# Mutating a minibinder against an N-acetyltransferase domain-containing protein

Target, an N-acetyltransferase domain-containing protein from Pseudomonadota: MTSDDIFISPVKCADAPELIRANQASRDYHAPWAEPFTDEAGFDTWYGQILTGPGLGFVARHAQTREIVGLFTLSQIVWGVFRSAYLGYYGMKSHAGRGFMTASLKQVIAHTFSDIGLHRLEANIQPGNTASIALARRAGFRREGLSPCYLKIAGQWRDHERWAILATDSPIST

Starting binder, 78 residues: DFIETIRELVEEFAAYTQNPKLRPIFNKIARRFLLIIWYYKNSKQSEENREEYEKALKEFQEYAEKFEALLDEVEKKQ

Here is the predicted structure of the unmutated complex.
Amino acid sequence: MTSDDIFISPVKCADAPELIRANQASRDYHAPWAEPFTDEAGFDTWYGQILTGPGLGFVARHAQTREIVGLFTLSQIVWGVFRSAYLGYYGMKSHAGRGFMTASLKQVIAHTFSDIGLHRLEANIQPGNTASIALARRAGFRREGLSPCYLKIAGQWRDHERWAILATDSPIST
Amino acid sequence: DFIETIRELVEEFAAYTQNPKLRPIFNKIARRFLLIIWYYKNSKQSEENREEYEKALKEFQEYAEKFEALLDEVEKKQ
């Protein structure tokens, strides 16, 4: 899968109707691991958090159809000697299994390290979410450990595996 | 060179984010930095991307000036 098959861009307010529809259509695919927004109120809350925190969202789209294949977030960016961010992501059901998320994540990583200038990305993934773990591994993340009861998801505190990639871990293609 | 200069300024401002009065405006600066970085690289692909780049740069400069003014006020009370 090459970068020719997808492109990423910063999320905009105008993306809301498409993102909402894509998330609504993918609800059973995201469950039980994630509950992304499925209405305007949810988008407004999520987008407002992006606007007020040190972070950025990226929409990944299929290059030919322009359909949304996934969403990526950089959040909790800390500068200085830490130079790190949390990475979140989810893909859309209709585009699953085609390598689009892997290609998109590699673009996000390259942008983060080569252009933004961070040193580390960290993804925290529930152990049973084998698809997300496989994606992280394919993109070059390494498992660092387990965080018991790390995040509250669907009313319950869930264990997460800590996966990370460093700017020094592999060459970054641009 | 230009991108590195802006990155260094963001790093300098980040050192003050423990102050809760400065943190919100720093977050606005940091967001514009992130937009500048992406749109600077992609500005030639479309007129829209160039316009987004120019807007982000203008807003970065405006918020940076406000940050410096607020920093001066905070330090004067010291």

The target site combines a nonpolar strand surface (Pro10, Leu56, Phe58), a loop with accessible backbone (Gly53 to Gly55), a loop bearing Trp79, and a helix ending in Asp115 and Ile116. The binder's second helix supplies most contacts, while its first reaches the target's Trp79 loop and helix end.

All structures and binding effects described here are computed, and none was measured at the bench. Each step mutates the best design so far, and residues belong to the binder unless marked as the target's.

## Step 1: Arg7→Lys, Glu11→Asp, Leu34→Phe

This combination underperforms the start in silico and is dropped. Arg7 hydrogen-bonds to the backbone of target Asp115 and Ile116, whereas lysine bonds only to Asp115. The shorter Asp11 loses the backbone bond to target Gly80, and Phe34 trades target Gly55 for Trp79. Any of these could be responsible.

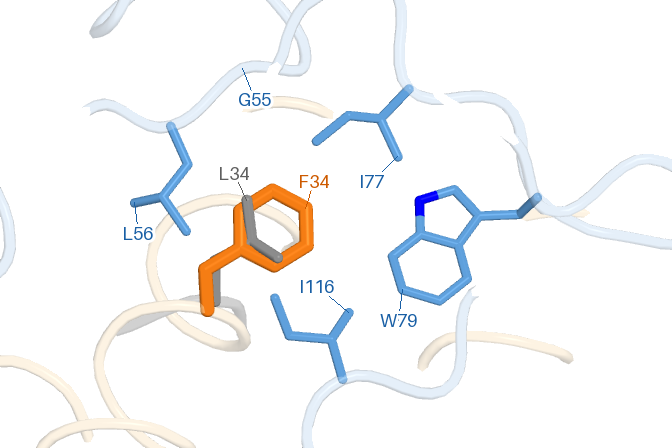
Leu34→Phe, with the old side chain gray, the new one orange, and target Gly55, Leu56, Ile77, Trp79 and Ile116 blue. Each close-up shows one of several predicted models, with close polar atoms joined by dashes; the text follows the consensus of the predictions, so the two can differ.

## Step 2: Arg7→Gln, Glu48→Gly

The pair is predicted to be neutral, so the starting design stays. Gln7 keeps the backbone bond to target Asp115 but not Ile116, and Gly48 gives up a salt bridge to target Lys12. Neither lost interaction appears essential here.

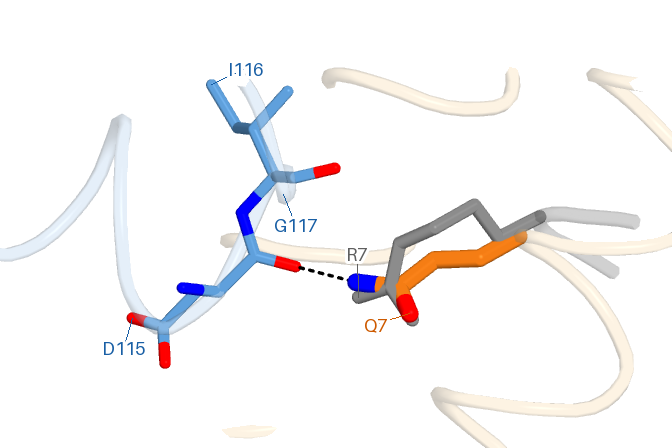
Arg7→Gln beside target Asp115, Ile116 and Gly117.

## Step 3: Glu11→Ala, Leu35→Met, Lys41→Glu

These mutations come out far behind in the prediction. Met35 retains leucine's contacts with target Pro10 and Leu56, but Ala11 loses the bond to target Gly80. Glu41 breaks the salt bridge to target Asp115 and puts like charges near each other, a plausible cause that this step does not isolate.

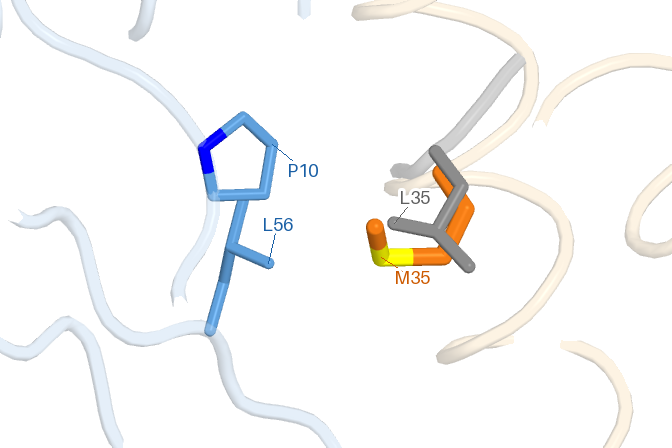
Leu35→Met with target Pro10 and Leu56.

## Step 4: Ala15→Lys, Ala30→Ser

This design outperforms the start in silico, and both mutations are carried forward. Ala30 only grazes target Trp79, whereas serine rests against target Pro54 and hydrogen-bonds to its backbone. A small hydroxyl suits an exposed loop backbone and may explain the gain. Position 15 has no lasting target contact before or after, though it could contribute indirectly.

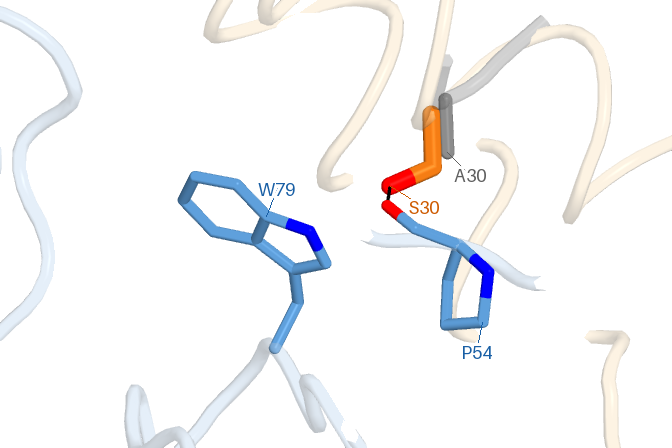
Ala30→Ser with target Pro54 and Trp79.

## Step 5: Arg7→Lys, Arg31→Lys

Together, the lysines are predicted to destabilize the complex and are discarded. Lys7 loses the backbone bonds to target Asp115 and Ile116. Position 31 shifts from target Leu51 to Leu56, and Ser30 loses its bond to target Pro54. Charge is conserved, so arginine's reach and branched hydrogen-bonding group probably matter at one or both positions.

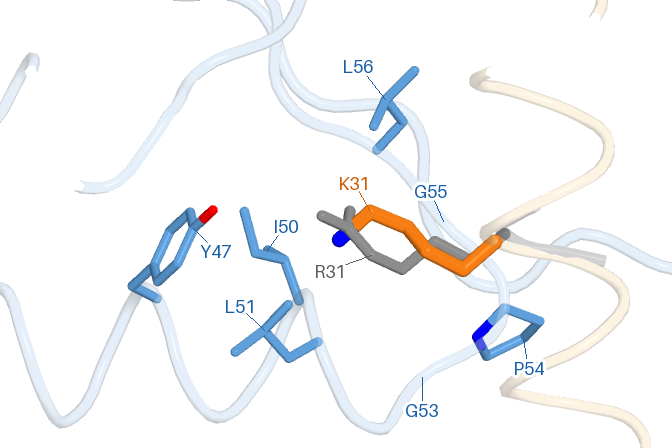
Arg31→Lys near target Leu51, Pro54, Gly55 and Leu56.

## Step 6: Ile37→Val, Glu54→Lys, Glu73→Lys

The set is predicted to be beneficial and gives the best design so far. Valine touches target Asp115 and Ile116 just as isoleucine does, and positions 54 and 73, on the third helix, stay off the interface. Elsewhere, Arg7 gains contact with target Gly117, Ser30 bonds to target Trp79, and Glu11 exchanges a salt bridge with target Arg83 for the Gly80 backbone bond. Subtle repacking or the more positive charge could help, but the contacts do not settle which.

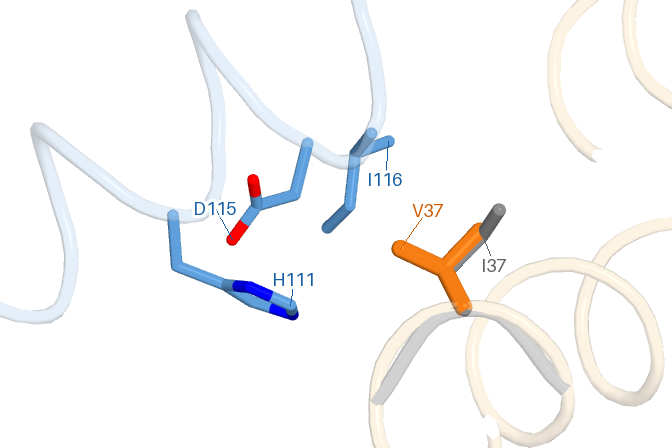
Ile37→Val beside target His111, Asp115 and Ile116.

## Step 7: Asn27→Asp, Glu51→Ala

The prediction is essentially unchanged, and neither mutation is kept. Aspartate, similar in shape to asparagine, lies against the same target residues, Gly53 and Pro54. Position 51 does not engage the target in either form.

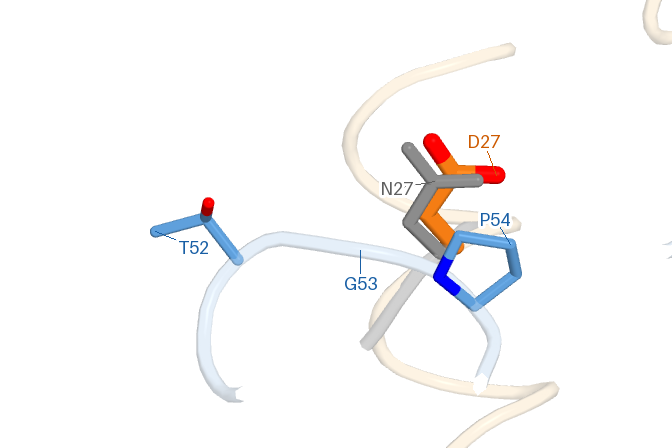
Asn27→Asp with target Thr52, Gly53 and Pro54.

## Step 8: Asn27→Ala, Arg31→Glu, Leu35→Gln

This variant comes out behind in the prediction. Ala27 only skims the target loop. Glu31 still meets target Leu51 but cannot donate the hydrogen bond that Arg31 now makes to the target Gly55 backbone. Polar Gln35 largely withdraws from nonpolar target Pro10 and Leu56, and Ser30 loses its backbone bond, so the cost may be shared.

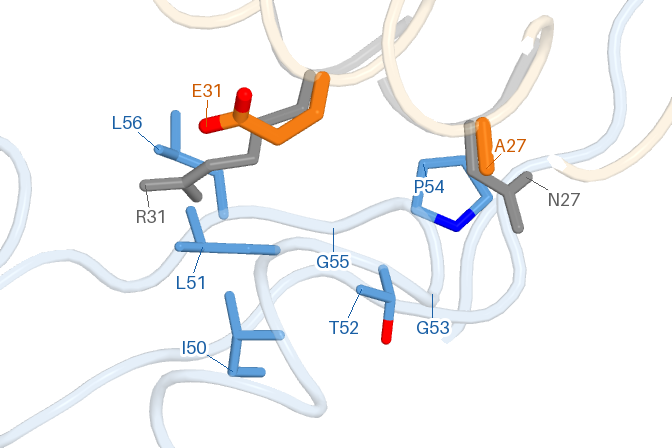
Arg31→Glu and Asn27→Ala along target Ile50 to Leu56.

## Step 9: Arg31→Tyr, Leu34→Ile, Tyr39→Gln

These changes are predicted to be strongly deleterious. Tyr31 reaches more nonpolar surface, at target Ile50 and Leu56, but forfeits the bond to Gly55. Ile34 also loses target Gly55, Gln39 leaves target Pro10, and Ser30 separates from target Pro54. The added hydrophobic contact apparently cannot offset these losses.

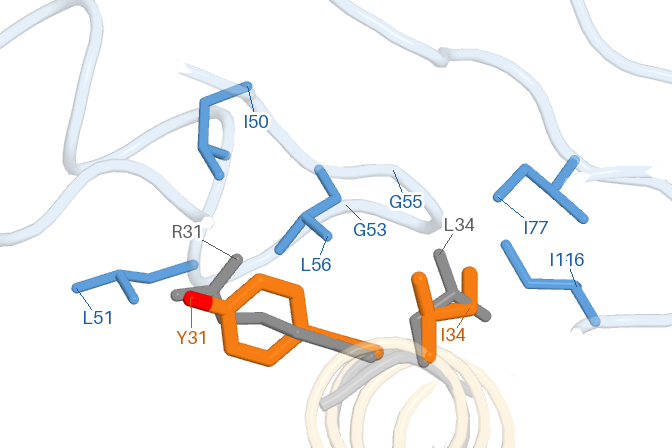
Arg31→Tyr and Leu34→Ile with target Ile50, Leu51, Gly55, Leu56, Ile77 and Ile116.

## Step 10: Tyr39→Met, Lys41→Asn

In silico, this pair underperforms the best design so far. Met39 lacks the tyrosine's contact with target Pro10. Uncharged Asn41 still touches target Asp115, but without a salt bridge. Losing either the ring against proline or the charge pair could explain the result, as could looser contacts around target Trp79 and Gly80.

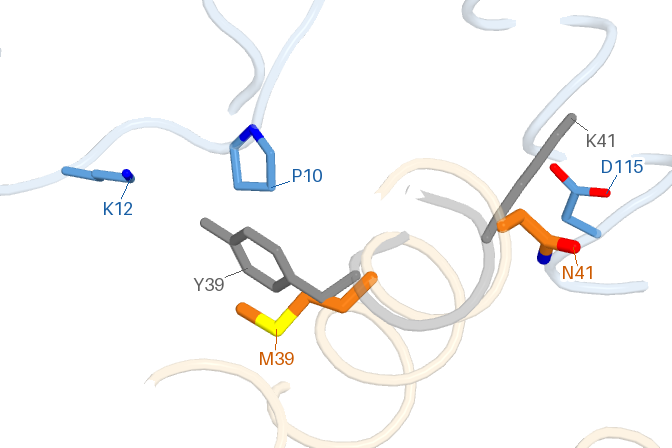
Lys41→Asn and Tyr39→Met with target Pro10, Lys12 and Asp115.

## Step 11: Ile3→Val, Asn27→Asp

The computed effect is neutral, and the pair is not adopted. Either side chain at position 3 merely brushes target Asp115, while Asp27 again preserves contact with target Gly53 and Pro54.

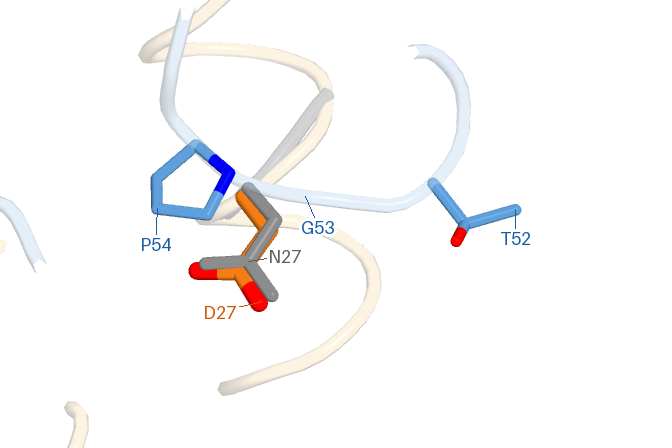
Asn27→Asp beside target Thr52 to Pro54.

## Step 12: Ala14→Ser, Asn27→Asp, Lys58→Ala

This variant comes out level in the prediction and is set aside. Ser14 sits more firmly against target Trp79 than alanine does, Asp27 keeps its loop contacts, and position 58 remains outside the interface. Glu11 regains the salt bridge to target Arg83, showing that added contacts need not improve a design.

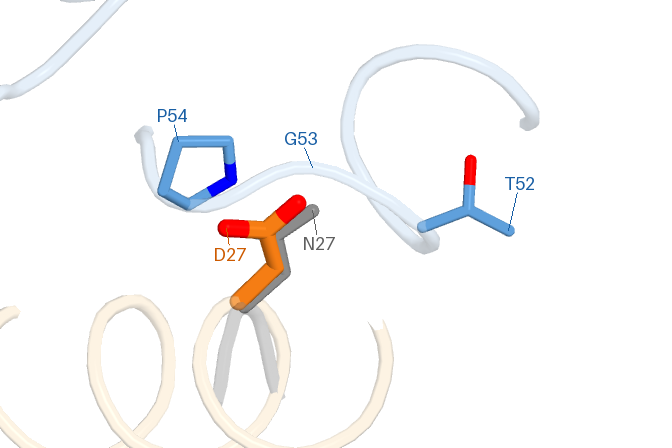
Asn27→Asp shown with target Thr52, Gly53 and Pro54.

## Step 13: Glu4→Asp, Glu11→Ile

These mutations are predicted to be neutral and are not retained. Position 4 makes no regular target contact either way. Ile11 loses the bond to target Gly80 but stays against Trp79, suggesting that the bond is dispensable, at least while that packing remains.

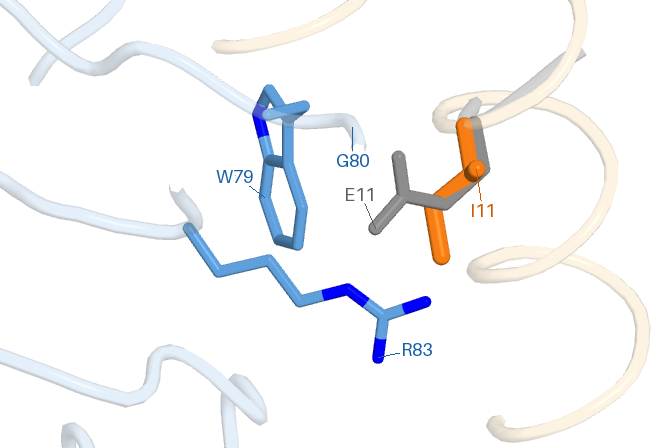
Glu11→Ile with target Trp79, Gly80 and Arg83.

## Step 14: Phe26→Trp, Phe33→Ile

The pair is predicted to destabilize the complex severely. Both phenylalanines lie against target Trp79, and Phe33 also meets target Ile116. The bulkier Trp26 hardly contacts target Trp79, and Ile33 disengages. Backbone bonds from Arg7 to target Ile116 and Ser30 to target Pro54 also vanish, so the rings' fit may help seat both helices.

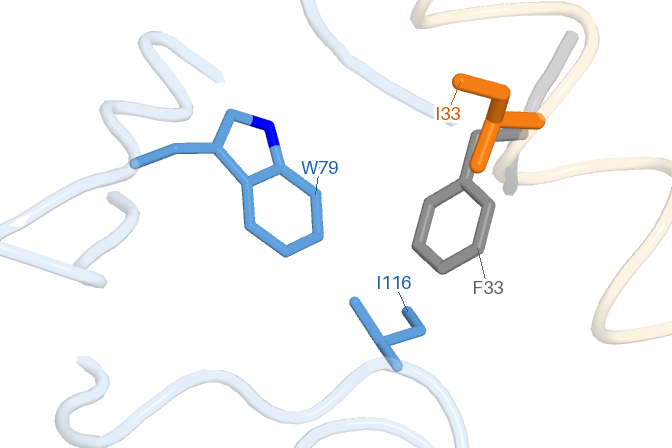
Phe33→Ile with target Trp79 and Ile116.

## Step 15: Arg7→Glu, Phe33→Leu

This design falls far behind in the prediction. Glu7 forms a salt bridge with target Arg83 but abandons the backbone of Asp115 and Ile116, where helix-end carbonyls should favor a donor over an acid. Leu33 loses target Trp79 and Ile116, and Ser30 leaves target Pro54. Neither aliphatic replacement reproduces Phe33's contacts, though neither is tested alone.

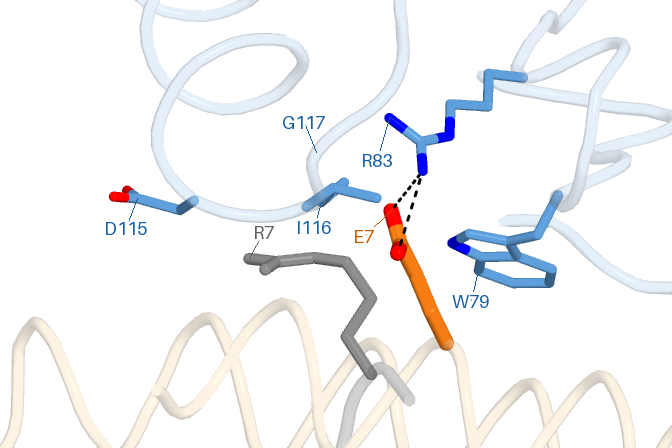
Arg7→Glu with target Trp79, Arg83, Asp115, Ile116 and Gly117.

## Step 16: Asn27→Met, Leu34→Phe, Leu35→Met

The combination underperforms by a wide margin in silico. Met27 loses target Gly53, Phe34 loses target Gly55, and Met35 loses target Leu56. Ser30 again parts from target Pro54. The larger side chains may keep the second helix from settling against this loop.

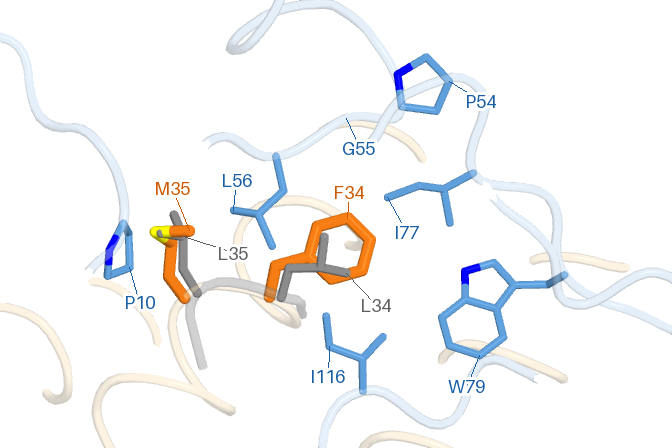
Leu34→Phe and Leu35→Met with target Pro10, Pro54, Gly55, Leu56, Ile77 and Ile116.

## The resulting design

The best design overall comes from step 6 and is far ahead of the start in the prediction, with a confidently modelled interface. It carries Ala15→Lys, Ala30→Ser, Ile37→Val, Glu54→Lys and Glu73→Lys.

Final sequence: DFIETIRELVEEFAKYTQNPKLRPIFNKISRRFLLIVWYYKNSKQSEENREEYKKALKEFQEYAEKFEALLDKVEKKQ

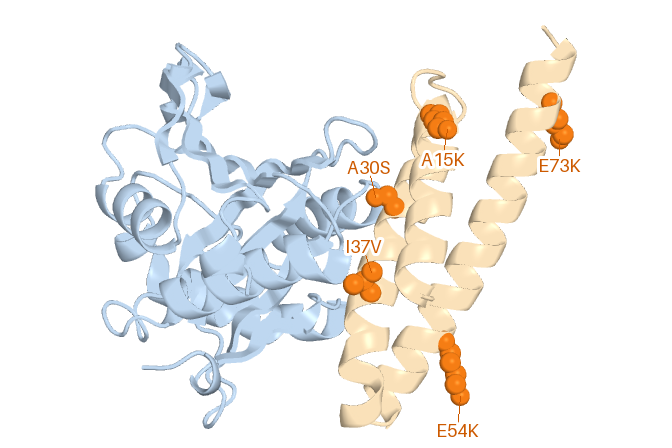
The final complex, with the target pale blue, the binder pale orange and the mutated side chains as orange spheres.

## What this target wants from a binder

The predictions favor a closely fitted hydrophobic face, though grouped mutations make each position's role an inference. Phe26 and Phe33 meet target Trp79, Leu34 and Leu35 cover target Leu56, Val37 meets target Ile116, and Tyr39 meets target Pro10. Val10 also touches target Trp79, and Trp38 spans target Ile8 to Pro10, Phe58 and His111, but neither is varied.

Around this face, the predictions favor donors to the target backbone: Arg7 at the helix end, and small, polar Ser30 and long Arg31 at the target's Pro54 and Gly55. They also favor positive Lys41 opposite target Asp115. Position 27 tolerates aspartate, position 11 isoleucine, and position 7 glutamine.

The predictions disfavor combinations that put acids at 7, 31 or 41, remove the ring at 33 or 39, or reshape Leu34 or Leu35. Every variant that loses Ser30's bond to target Pro54 comes out behind, so avoid changes that disturb the fit to that loop.